A small helical protein poses an awkward chemical problem for an antibody. Its surface mixes nonpolar side chains, which favor burial, with long, charged lysines and arginines, which are costly to pull out of water unless they find a polar partner. A binder has to accommodate both within the reach of a few loops.

The target here is a helix-turn-helix protein from Clostridium: MNNLIKQYREKAGLTQQEMAKQLKIAVSTYNMIENGKRGISLYNAKRISVLLKVSIDDLFFKKVVHK

The starting binder is an antibody Fv: VH: EVQLVQSGAEVKKPGSSVKVSCKASGYTFSSYGISWVRQAPGQGLEWMGEIYSFVDLTYYAQKFQGRVTITADESTSTAYMELSSLRSEDTAVYYCARSDSDSPYGADYWGQGTLVTVSS VL: NFMLTQPHSVSESPGKTVTISCTRSSGSIGRGGVQWYQQRPGSAPTTVIYRHSNRPSGVPDRFSGSIDSSSNSASLTISGLKTEDEADYYCQSSDFIKHVAVFGGGTKLTVL

Structure prediction before any mutation:
Amino acid sequence: MNNLIKQYREKAGLTQQEMAKQLKIAVSTYNMIENGKRGISLYNAKRISVLLKVSIDDLFFKKVVHK
Amino acid sequence: EVQLVQSGAEVKKPGSSVKVSCKASGYTFSSYGISWVRQAPGQGLEWMGEIYSFVDLTYYAQKFQGRVTITADESTSTAYMELSSLRSEDTAVYYCARSDSDSPYGADYWGQGTLVTVSS
Amino acid sequence: NFMLTQPHSVSESPGKTVTISCTRSSGSIGRGGVQWYQQRPGSAPTTVIYRHSNRPSGVPDRFSGSIDSSSNSASLTISGLKTEDEADYYCQSSDFIKHVAVFGGGTKLTVL
């Protein structure tokens, strides 16, 4: 599933390592989730939403829209 | 329709603890965080901490670390803030406020406030 | 932590426009997001701006917010001032790495 986690994480100034630490998962697992190569539980999706202070809709269901 | 109703005013002695409750209604409690903010008489707003119980995340301002405990009971839709080792400078109105991911940097609904007076 | 500095007071006449500033002492104003809260005497705060420039439902469009990277500041602008706008206004921002929120000192708006 495509997502905007990377864009919002970088905007917040957080590293993948910091995200993985907060989620209590391996950095490699986090990298796969962020890049859409691994599914994410609803629980962890909500934790990412809280950590980045961005809605689930914005992270996972909103796409970059051309002008 | 979203309401946050706080427990009543309290008068406490120095060295004691206070626990303020914040009962939420009108929304799915487990979908939002609760923040705690206080305001001393004639002073500004001061963030104390916040809880996102649905994801087991709780944050505290460094000033209150070790003295404040923020909890939530999802079965009663109620958040709590307990402040220990009270001092006179802890006299303030304590507010709870709802936090969500669409207002990720602040609050959208506020409780009515709870006055805590610390005096001998 | 960083500080948010606001003027202690501002005043303006009904119908005019006022701008309240909020300057961040360290780190970028754009990274933390900026909320604005209105507090009338004896009342709990209410949110008038979130995420720099967005208005919650029910807030009149004469309330607007902006940020300026060059001065590292945010602004709340209230056009068409009404006497009911007389209140204290607080800006608030966050540090995502340290997971803390910070309020400005507040600004008393008087509508003369």
């Amino acid at each position: 599933m495509n997502n905007l986690i990377k864009q919002y994480r970088e905007k917040a100034g957080l590293t993948q390592q910091e995200m993985a630490k907060q989620l209590k998962i391996a950095v490699s697992t986090y990298n796969m989730i962020e890049n859409g190569k691994r599914g994410i539980s609803l629980y962890n999706a909500k934790r990412i939403s809280v950590l980045l202070k961005v809605s689930i809709d914005d992270l996972f269901f909103k796409k970059v829209v051309h002008k | 329709e979203v309401q946050l109703v706080q427990s009543g005013a309290e008068v406490k002695k120095p060295g004691s603890s206070v626990k303020v409750s914040c009962k939420a209604s009108g929304y799915t409690f487990s979908s939002y965080g609760i923040s705690w903010v206080r305001q001393a008489p004639g002073q500004g707003l001061e963030w104390m901490g916040e809880i996102y119980s649905f994801v087991d995340l709780t944050y505290y301002a460094q000033k209150f670390q070790g003295r404040v405990t923020i909890t939530a009971d999802e079965s009663t839709s109620t958040a709590y803030m307990e402040l220990s080792s009270l001092r006179s400078e802890d006299t303030a109105v304590y507010y709870c406020a709802r936090s969500d991911s669409d207002s990720p940097y602040g609050a959208d609904y506020w409780g009515q406030g709870t006055l805590v007076t610390v005096s001998s | 932590n960083f500080m948010l500095t606001q003027p202690h007071s501002v005043s303006e006449s009904p119908g005019k426009t006022v701008t309240i500033s909020c300057t961040r002492s360290s780190g970028s104003i754009g990274r933390g997001g900026v909320q604005w809260y209105q507090q009338r005497p004896g009342s709990a705060p209410t949110t008038v701006i979130y995420r720099h420039s967005n208005r919650p439902s029910g807030v009149p469009d004469r309330f607007s917010g902006s940020i300026d990277s060059s001065s590292n500041s945010a602004s709340l602008t209230i056009s068409g001032l009404k006497t009911e706008d007389e209140a204290d206004y607080y800006c608030q921002s966050s540090d995502f790495i340290k997971h803390v929120a910070v309020f400005g000192g507040g600004t008393k708006l008087t509508v003369l």

HC and LC mark residues of the antibody's heavy and light chains, and residues without a chain label belong to the target. Numbering runs sequentially along each chain. Every structure and outcome below is computed, and none has been checked by experiment. Each mutant is compared with the parent sequence, meaning the best design up to that point.

The first mutant combines HC Asp56→Ile in CDR-H2 with LC Arg51→Asn in CDR-L2. The starting antibody cannot be placed reliably on the target, so its contacts are unknown. In our computational screen, the pair is predicted to weaken binding. Each mutation removes a charge, but the mutant has no dependable pose either, so we cannot tell which loss matters.

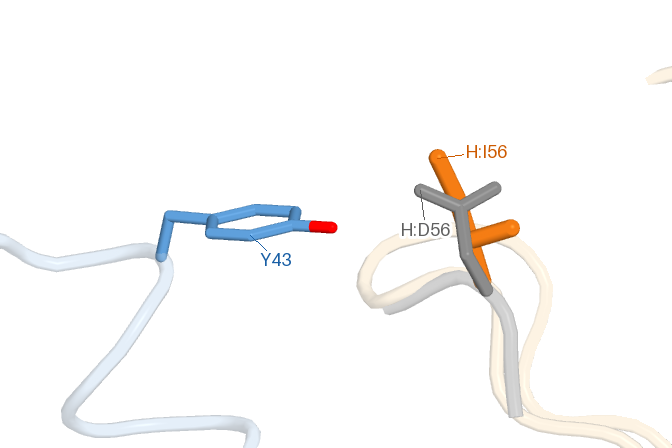
HC Asp56→Ile beside target Tyr43, with the old side chain in gray, the new one in orange and the target in blue. Here and below, any dashes link polar atoms that lie close in one sampled model; the text goes by what most predictions agree on, which may be fewer bonds.

Next come HC Ser31→Tyr in CDR-H1, HC Val55→Gln in CDR-H2 and LC Phe96→Glu in CDR-L3. The predicted affinity of this variant, set against the parent sequence, comes out behind. Two nonpolar side chains become polar, which could reduce hydrophobic burial, although the structure is too uncertain to show it.

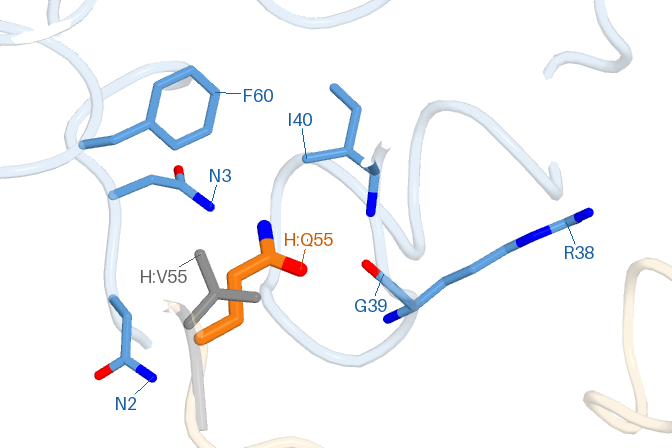
HC Val55→Gln near target Arg38, Ile40 and Phe60, with the old binder laid onto the new pose.

HC Phe54→Leu removes a ring from CDR-H2, HC Pro104→Ser frees the backbone of CDR-H3, and LC Phe96→Tyr adds a hydroxyl. With all three in place, modelled binding is about the same as for the parent sequence, which we keep. A tie between two poorly placed antibodies says little about what these positions tolerate.

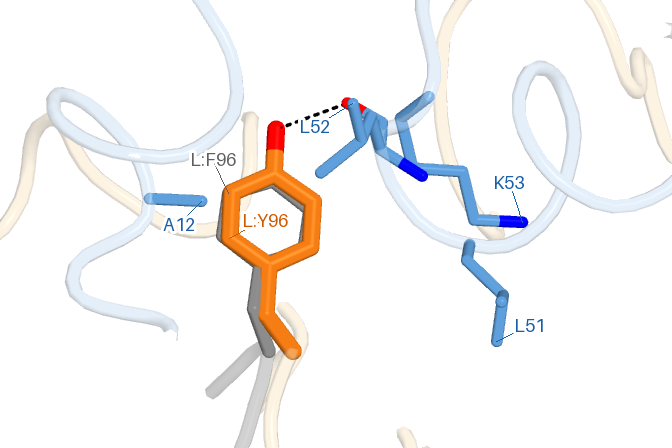
LC Phe96→Tyr with target Ala12, Leu51, Leu52 and Lys53.

Another mutant pairs HC Tyr52→Asp in CDR-H2 with LC Arg31→Thr in CDR-L1. With the parent sequence as the baseline, these mutations lower the computed affinity. Both shorten a side chain and make the antibody more negative, but there are no trustworthy contacts to explain the drop.

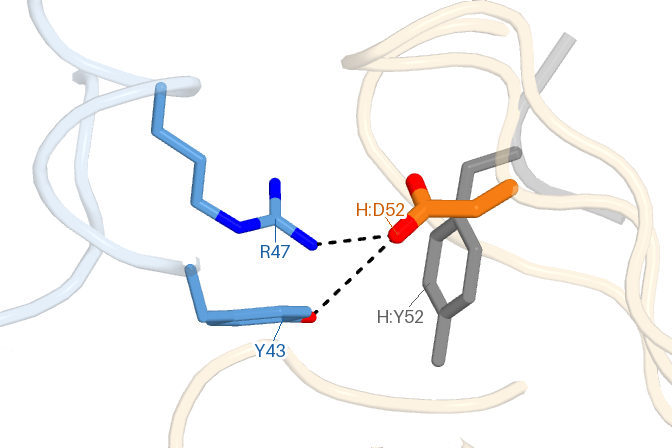
HC Tyr52→Asp near target Tyr43 and Arg47, with the old binder superimposed on the new pose.

HC Ser101→Arg puts a long cation in CDR-H3, while LC Ile97→Leu moves a methyl branch in CDR-L3. The screen predicts essentially unchanged binding. The antibody's position remains unresolved, and neither mutation is carried forward.

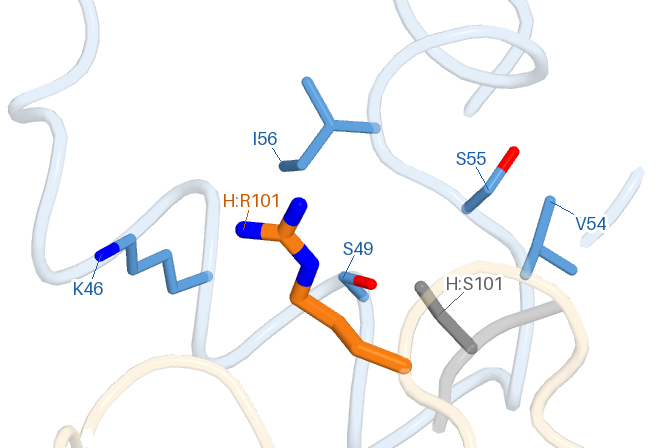
HC Ser101→Arg with target Lys46, Ser49 and Ser55.

HC Leu57→Asp adds an acid to CDR-H2, HC Asp102→Tyr removes one from CDR-H3, and LC Arg31→Gln neutralizes a positive charge. Set against the parent sequence, this mutant's expected affinity falls behind. Without a settled pose, the cause stays open.

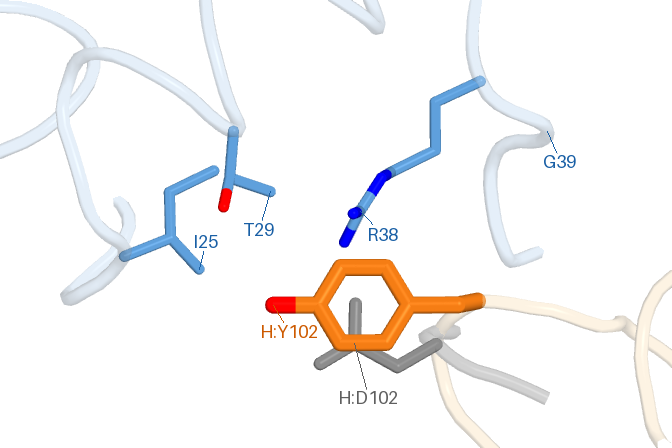
HC Asp102→Tyr near target Ile25, Thr29 and Arg38, with the old binder overlaid on the new pose.

Still working from the starting antibody, LC Arg31→Asn shortens a side chain in CDR-L1, and LC Ser94→Trp greatly enlarges one in CDR-L3. With these in place, predicted binding is far stronger, and the mutant becomes the parent sequence.

The complex now has a well-defined structure. LC Asn31 hydrogen-bonds to the backbone of target Lys11, and LC Trp94 lies against Lys53. A lysine has a hydrocarbon stalk that suits an aromatic ring and a charged tip that suits an acid, supplied here by HC Glu50. That arrangement may help anchor the antibody, though the two mutations arrive together and neither can take sole credit.

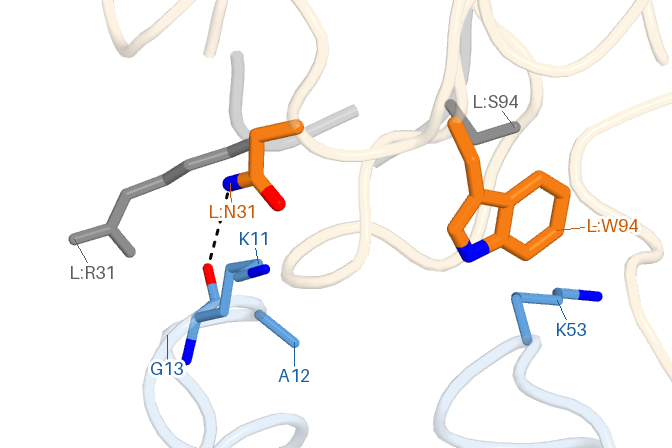
LC Arg31→Asn and LC Ser94→Trp with target Lys11, Ala12, Gly13 and Lys53.

HC Glu50→Gln and HC Val55→Ile both alter CDR-H2. The glutamate forms a salt bridge with target Lys53. The valine nestles against Tyr43, Lys46 and Arg47, while its backbone hydrogen-bonds to Tyr43 and Arg47. Relative to the parent sequence, the pair sharply lowers predicted affinity, and the defined pose disappears. Both changes look conservative, yet glutamine cannot balance the lysine's charge, and an extra methyl group might push the loop off its backbone hydrogen bonds. Either could be responsible.

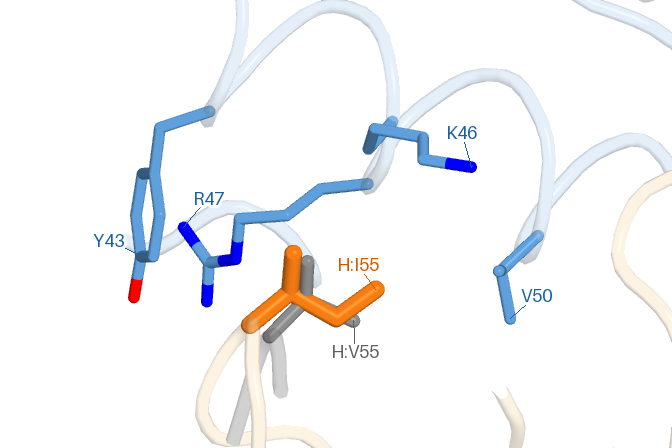
HC Val55→Ile with target Tyr43, Lys46, Arg47 and Val50.

Now consider HC Asp102→Tyr with LC Trp94→Tyr. The aspartate pairs with target Lys46 and rests against Ser55, sharing a backbone hydrogen bond with it, while the tryptophan covers Lys53. In the screen, this combination is predicted to weaken binding. HC Tyr102 only grazes Ser55, although LC Tyr94 still meets Lys53. HC Ser101 also loses a hydrogen bond to Lys46, and HC Tyr59 leaves Leu51. A new salt bridge from LC Arg51 to target Asp58 apparently does not make up for these losses.

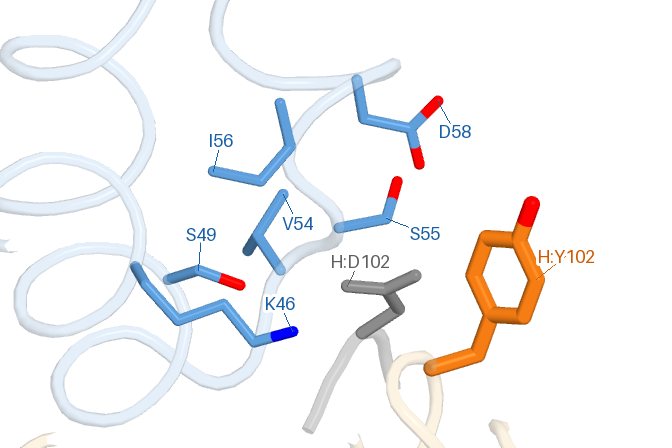
HC Asp102→Tyr with target Lys46, Ser55 and Asp58.

The next mutant carries HC Pro104→Ser, LC Asn31→Arg and, in CDR-L3, LC His99→Arg. In the parent sequence, the proline touches target Lys53, the asparagine bonds to the Lys11 backbone, and the histidine just reaches Gln22. The variant's computed affinity comes out about even, so it is not adopted.

LC Arg31 keeps the backbone bond and adds contact with Ala12, while LC Arg99 lies along Gln22 and pairs with Glu18. However, HC Ser104 has no steady partner, HC Tyr59 loses Leu51, and HC Asp102 loses its backbone bond to Ser55. The gains and losses may simply cancel.

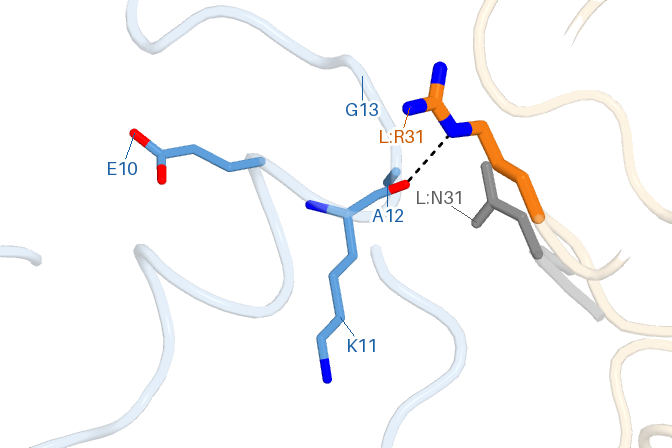
LC Asn31→Arg with target Glu10, Lys11, Ala12 and Gly13.

HC Pro104→Ser and LC His99→Arg appear again, this time with LC Gly33→Phe in CDR-L1, where the glycine makes no consistent target contact. With this trio in place, modelled binding is stronger, and all three mutations enter the parent sequence.

LC Phe33 sits against target Val54, LC Arg99 meets Gln22, and HC Ser104 skims Lys53, Val54 and Asp58. CDR-H3 also exchanges partners. HC Tyr105 gains contact with Ser49 and Val50, including a hydrogen bond to Ser49, while HC Ser101 and HC Asp102 give up their bonds to Lys46 and the latter its backbone bond to Ser55. Covering a valine with a phenyl ring is a plausible benefit, but the previous mutant also differs at LC position 31, so the comparison does not isolate it.

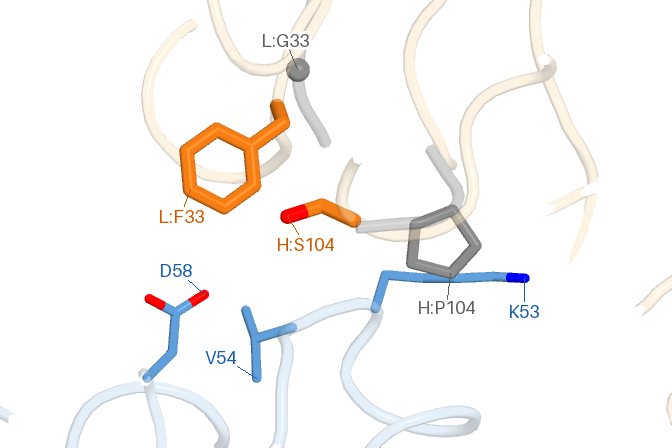
HC Pro104→Ser and LC Gly33→Phe with target Lys53, Val54 and Asp58.

Back in CDR-H2, HC Val55→Asp replaces the valine beside target Tyr43, Lys46 and Arg47, and HC Tyr59→Trp enlarges a ring that touches Leu51. Against the parent sequence, the pair greatly lowers expected affinity.

The new contacts look attractive: HC Asp55 forms a salt bridge with Arg47, and HC Trp59 covers Val50 and Leu51 while hydrogen-bonding to Gln22. But the valine's packing and backbone bonds are gone, HC Asp56 loses its hydrogen bond to Tyr43, and HC Leu57 leaves Val50. New contacts from HC Phe54 to Tyr43 and Arg47 suggest that the loop has shifted. An added ion pair seems a poor trade for a close fit.

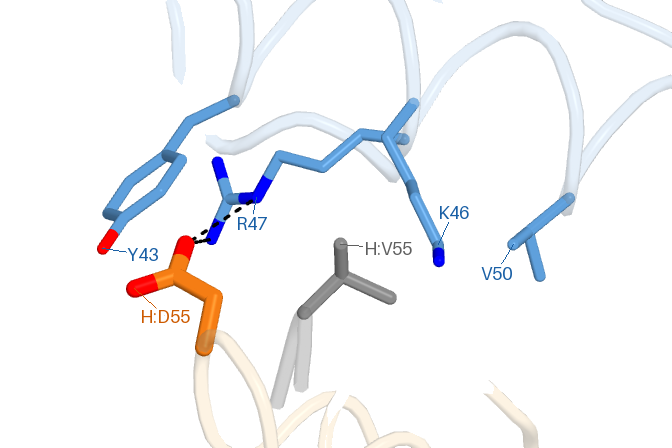
HC Val55→Asp with target Tyr43, Lys46, Arg47 and Val50.

LC Phe33→Leu and LC Arg99→Gln change residues that rest on target Val54 and Gln22, respectively. The screen predicts weaker binding. LC Leu33 touches Lys53 instead of Val54, and LC Gln99 keeps Gln22 while adding packing and a hydrogen bond at Leu51. Other contacts form too, including the salt bridge between HC Asp102 and Lys46, but HC Tyr105 lets go of Ser49 and Val50. The lost aromatic contacts may be worth more than their replacements.

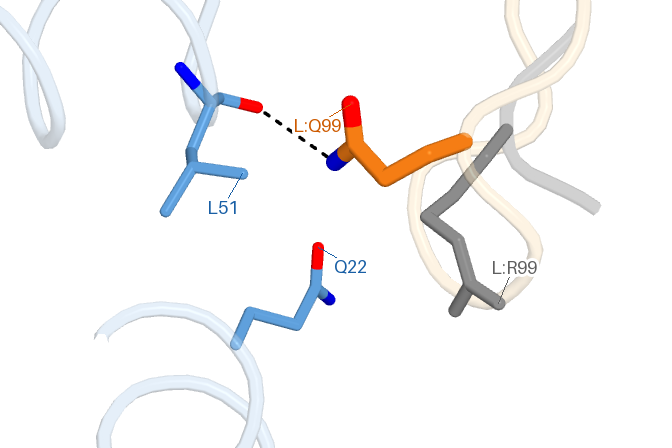
LC Arg99→Gln with target Gln22 and Leu51.

LC Phe96→Glu and LC Ile97→Ser make two neighbors in CDR-L3 polar. The phenylalanine sits among target Ala12, Leu14, Leu52 and Lys53, whereas the isoleucine only brushes Ala12, Gly13 and Leu14. In predicted affinity, the mutant comes out behind the parent sequence. LC Glu96 retains only Ala12, and LC Ser97 makes a backbone hydrogen bond with that same residue. A carboxylate is probably a poor substitute for a ring on this largely nonpolar patch.

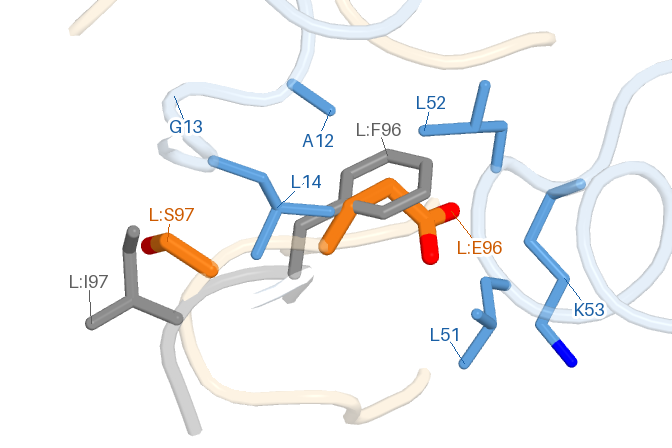
LC Phe96→Glu and LC Ile97→Ser with target Ala12, Leu14, Leu52 and Lys53.

HC Leu57→Phe enlarges a residue lying against target Arg47 and Val50, LC Phe96→Trp enlarges the ring by Leu14 and Leu52, and LC Arg99→Ser shortens the side chain at Gln22. With these in place, computed binding is far weaker, and the antibody can no longer be placed with confidence. The larger rings may crowd sites that are already filled, but no reliable structure separates that explanation from the loss of the arginine.

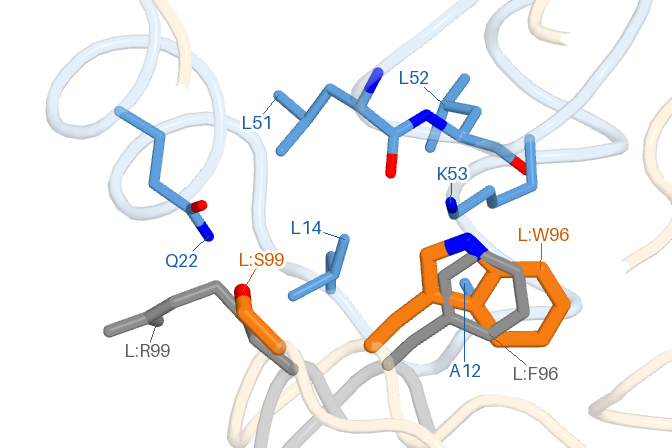
LC Phe96→Trp and LC Arg99→Ser with target Leu14, Gln22, Leu51 and Leu52.

HC Ser99→Leu changes a CDR-H3 residue with no steady target contact, and LC Asn31→Arg replaces the asparagine that touches target Lys11 and bonds to its backbone. With the parent sequence as the baseline, the pair raises predicted affinity, and both are kept.

LC Arg31 preserves the backbone bond and leans on Ala12. HC Leu99 still has no steady partner on the target, but HC Ser101 now meets Ser55 and HC Ser104 hydrogen-bonds to the Lys53 backbone. LC Arg51 is also no longer close to the like charge of Lys62. The leucine may help by shaping CDR-H3, though its effect is not isolated. Since LC Arg31 also occurs in the starting antibody and in an earlier tie, any benefit from it probably depends on context.

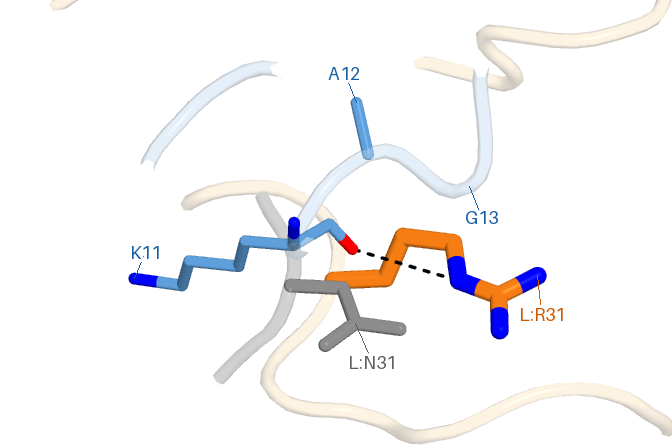
LC Asn31→Arg with target Lys11, Ala12 and Gly13.

This mutant is the best of the series, with a confidently modelled interface and far stronger predicted binding than the start. Its net changes are HC Ser99→Leu, HC Pro104→Ser, LC Gly33→Phe, LC Ser94→Trp and LC His99→Arg.

Its sequence is: VH: EVQLVQSGAEVKKPGSSVKVSCKASGYTFSSYGISWVRQAPGQGLEWMGEIYSFVDLTYYAQKFQGRVTITADESTSTAYMELSSLRSEDTAVYYCARLDSDSSYGADYWGQGTLVTVSS VL: NFMLTQPHSVSESPGKTVTISCTRSSGSIGRGFVQWYQQRPGSAPTTVIYRHSNRPSGVPDRFSGSIDSSSNSASLTISGLKTEDEADYYCQSWDFIKRVAVFGGGTKLTVL

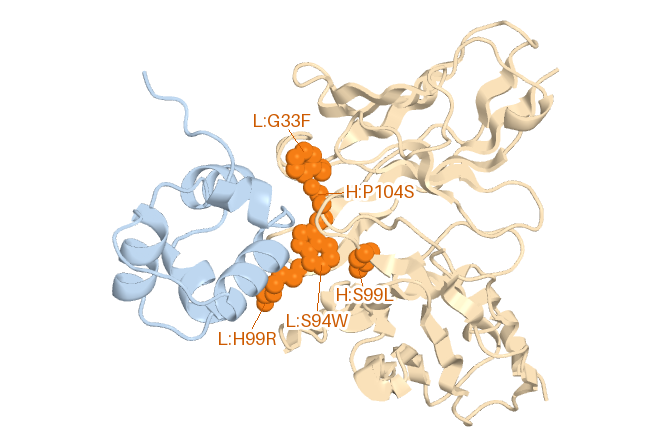
The whole final complex, with the target in pale blue, the binder in pale orange and side chains that differ from the start as orange spheres.

The predictions favor a binder that surrounds target Lys53, with an acid at HC 50, a hydrogen-bonding tyrosine at HC 52, and the rings of LC Trp94, LC Phe96 and HC Tyr105 alongside. LC Phe96 also covers Ala12, Leu14 and Leu52, while HC Tyr105 reaches Ser49 and Val50. Along the helix from Tyr43 to Val50, the favored side chains are nonpolar and closely fitted: HC Phe54, HC Val55 and HC Leu57, supported by hydrogen bonds from HC Asp56 and the HC Val55 backbone.

Long polar side chains suit the edges, where LC Arg31 reaches the Lys11 backbone, LC Arg51 pairs with Asp58, and LC Arg99 lies against Gln22. LC Phe33 and HC Leu99 belong to favored combinations, though neither is a steady contact in the final model.

The predictions disfavor combinations that put acids at the nonpolar positions HC 55, HC 57 or LC 96, enlarge those side chains, neutralize HC Glu50, or shrink the aromatics at LC 33 and LC 94. Even on this charged surface, they favor preserving close packing and hydrogen bonds over adding a salt bridge at their expense.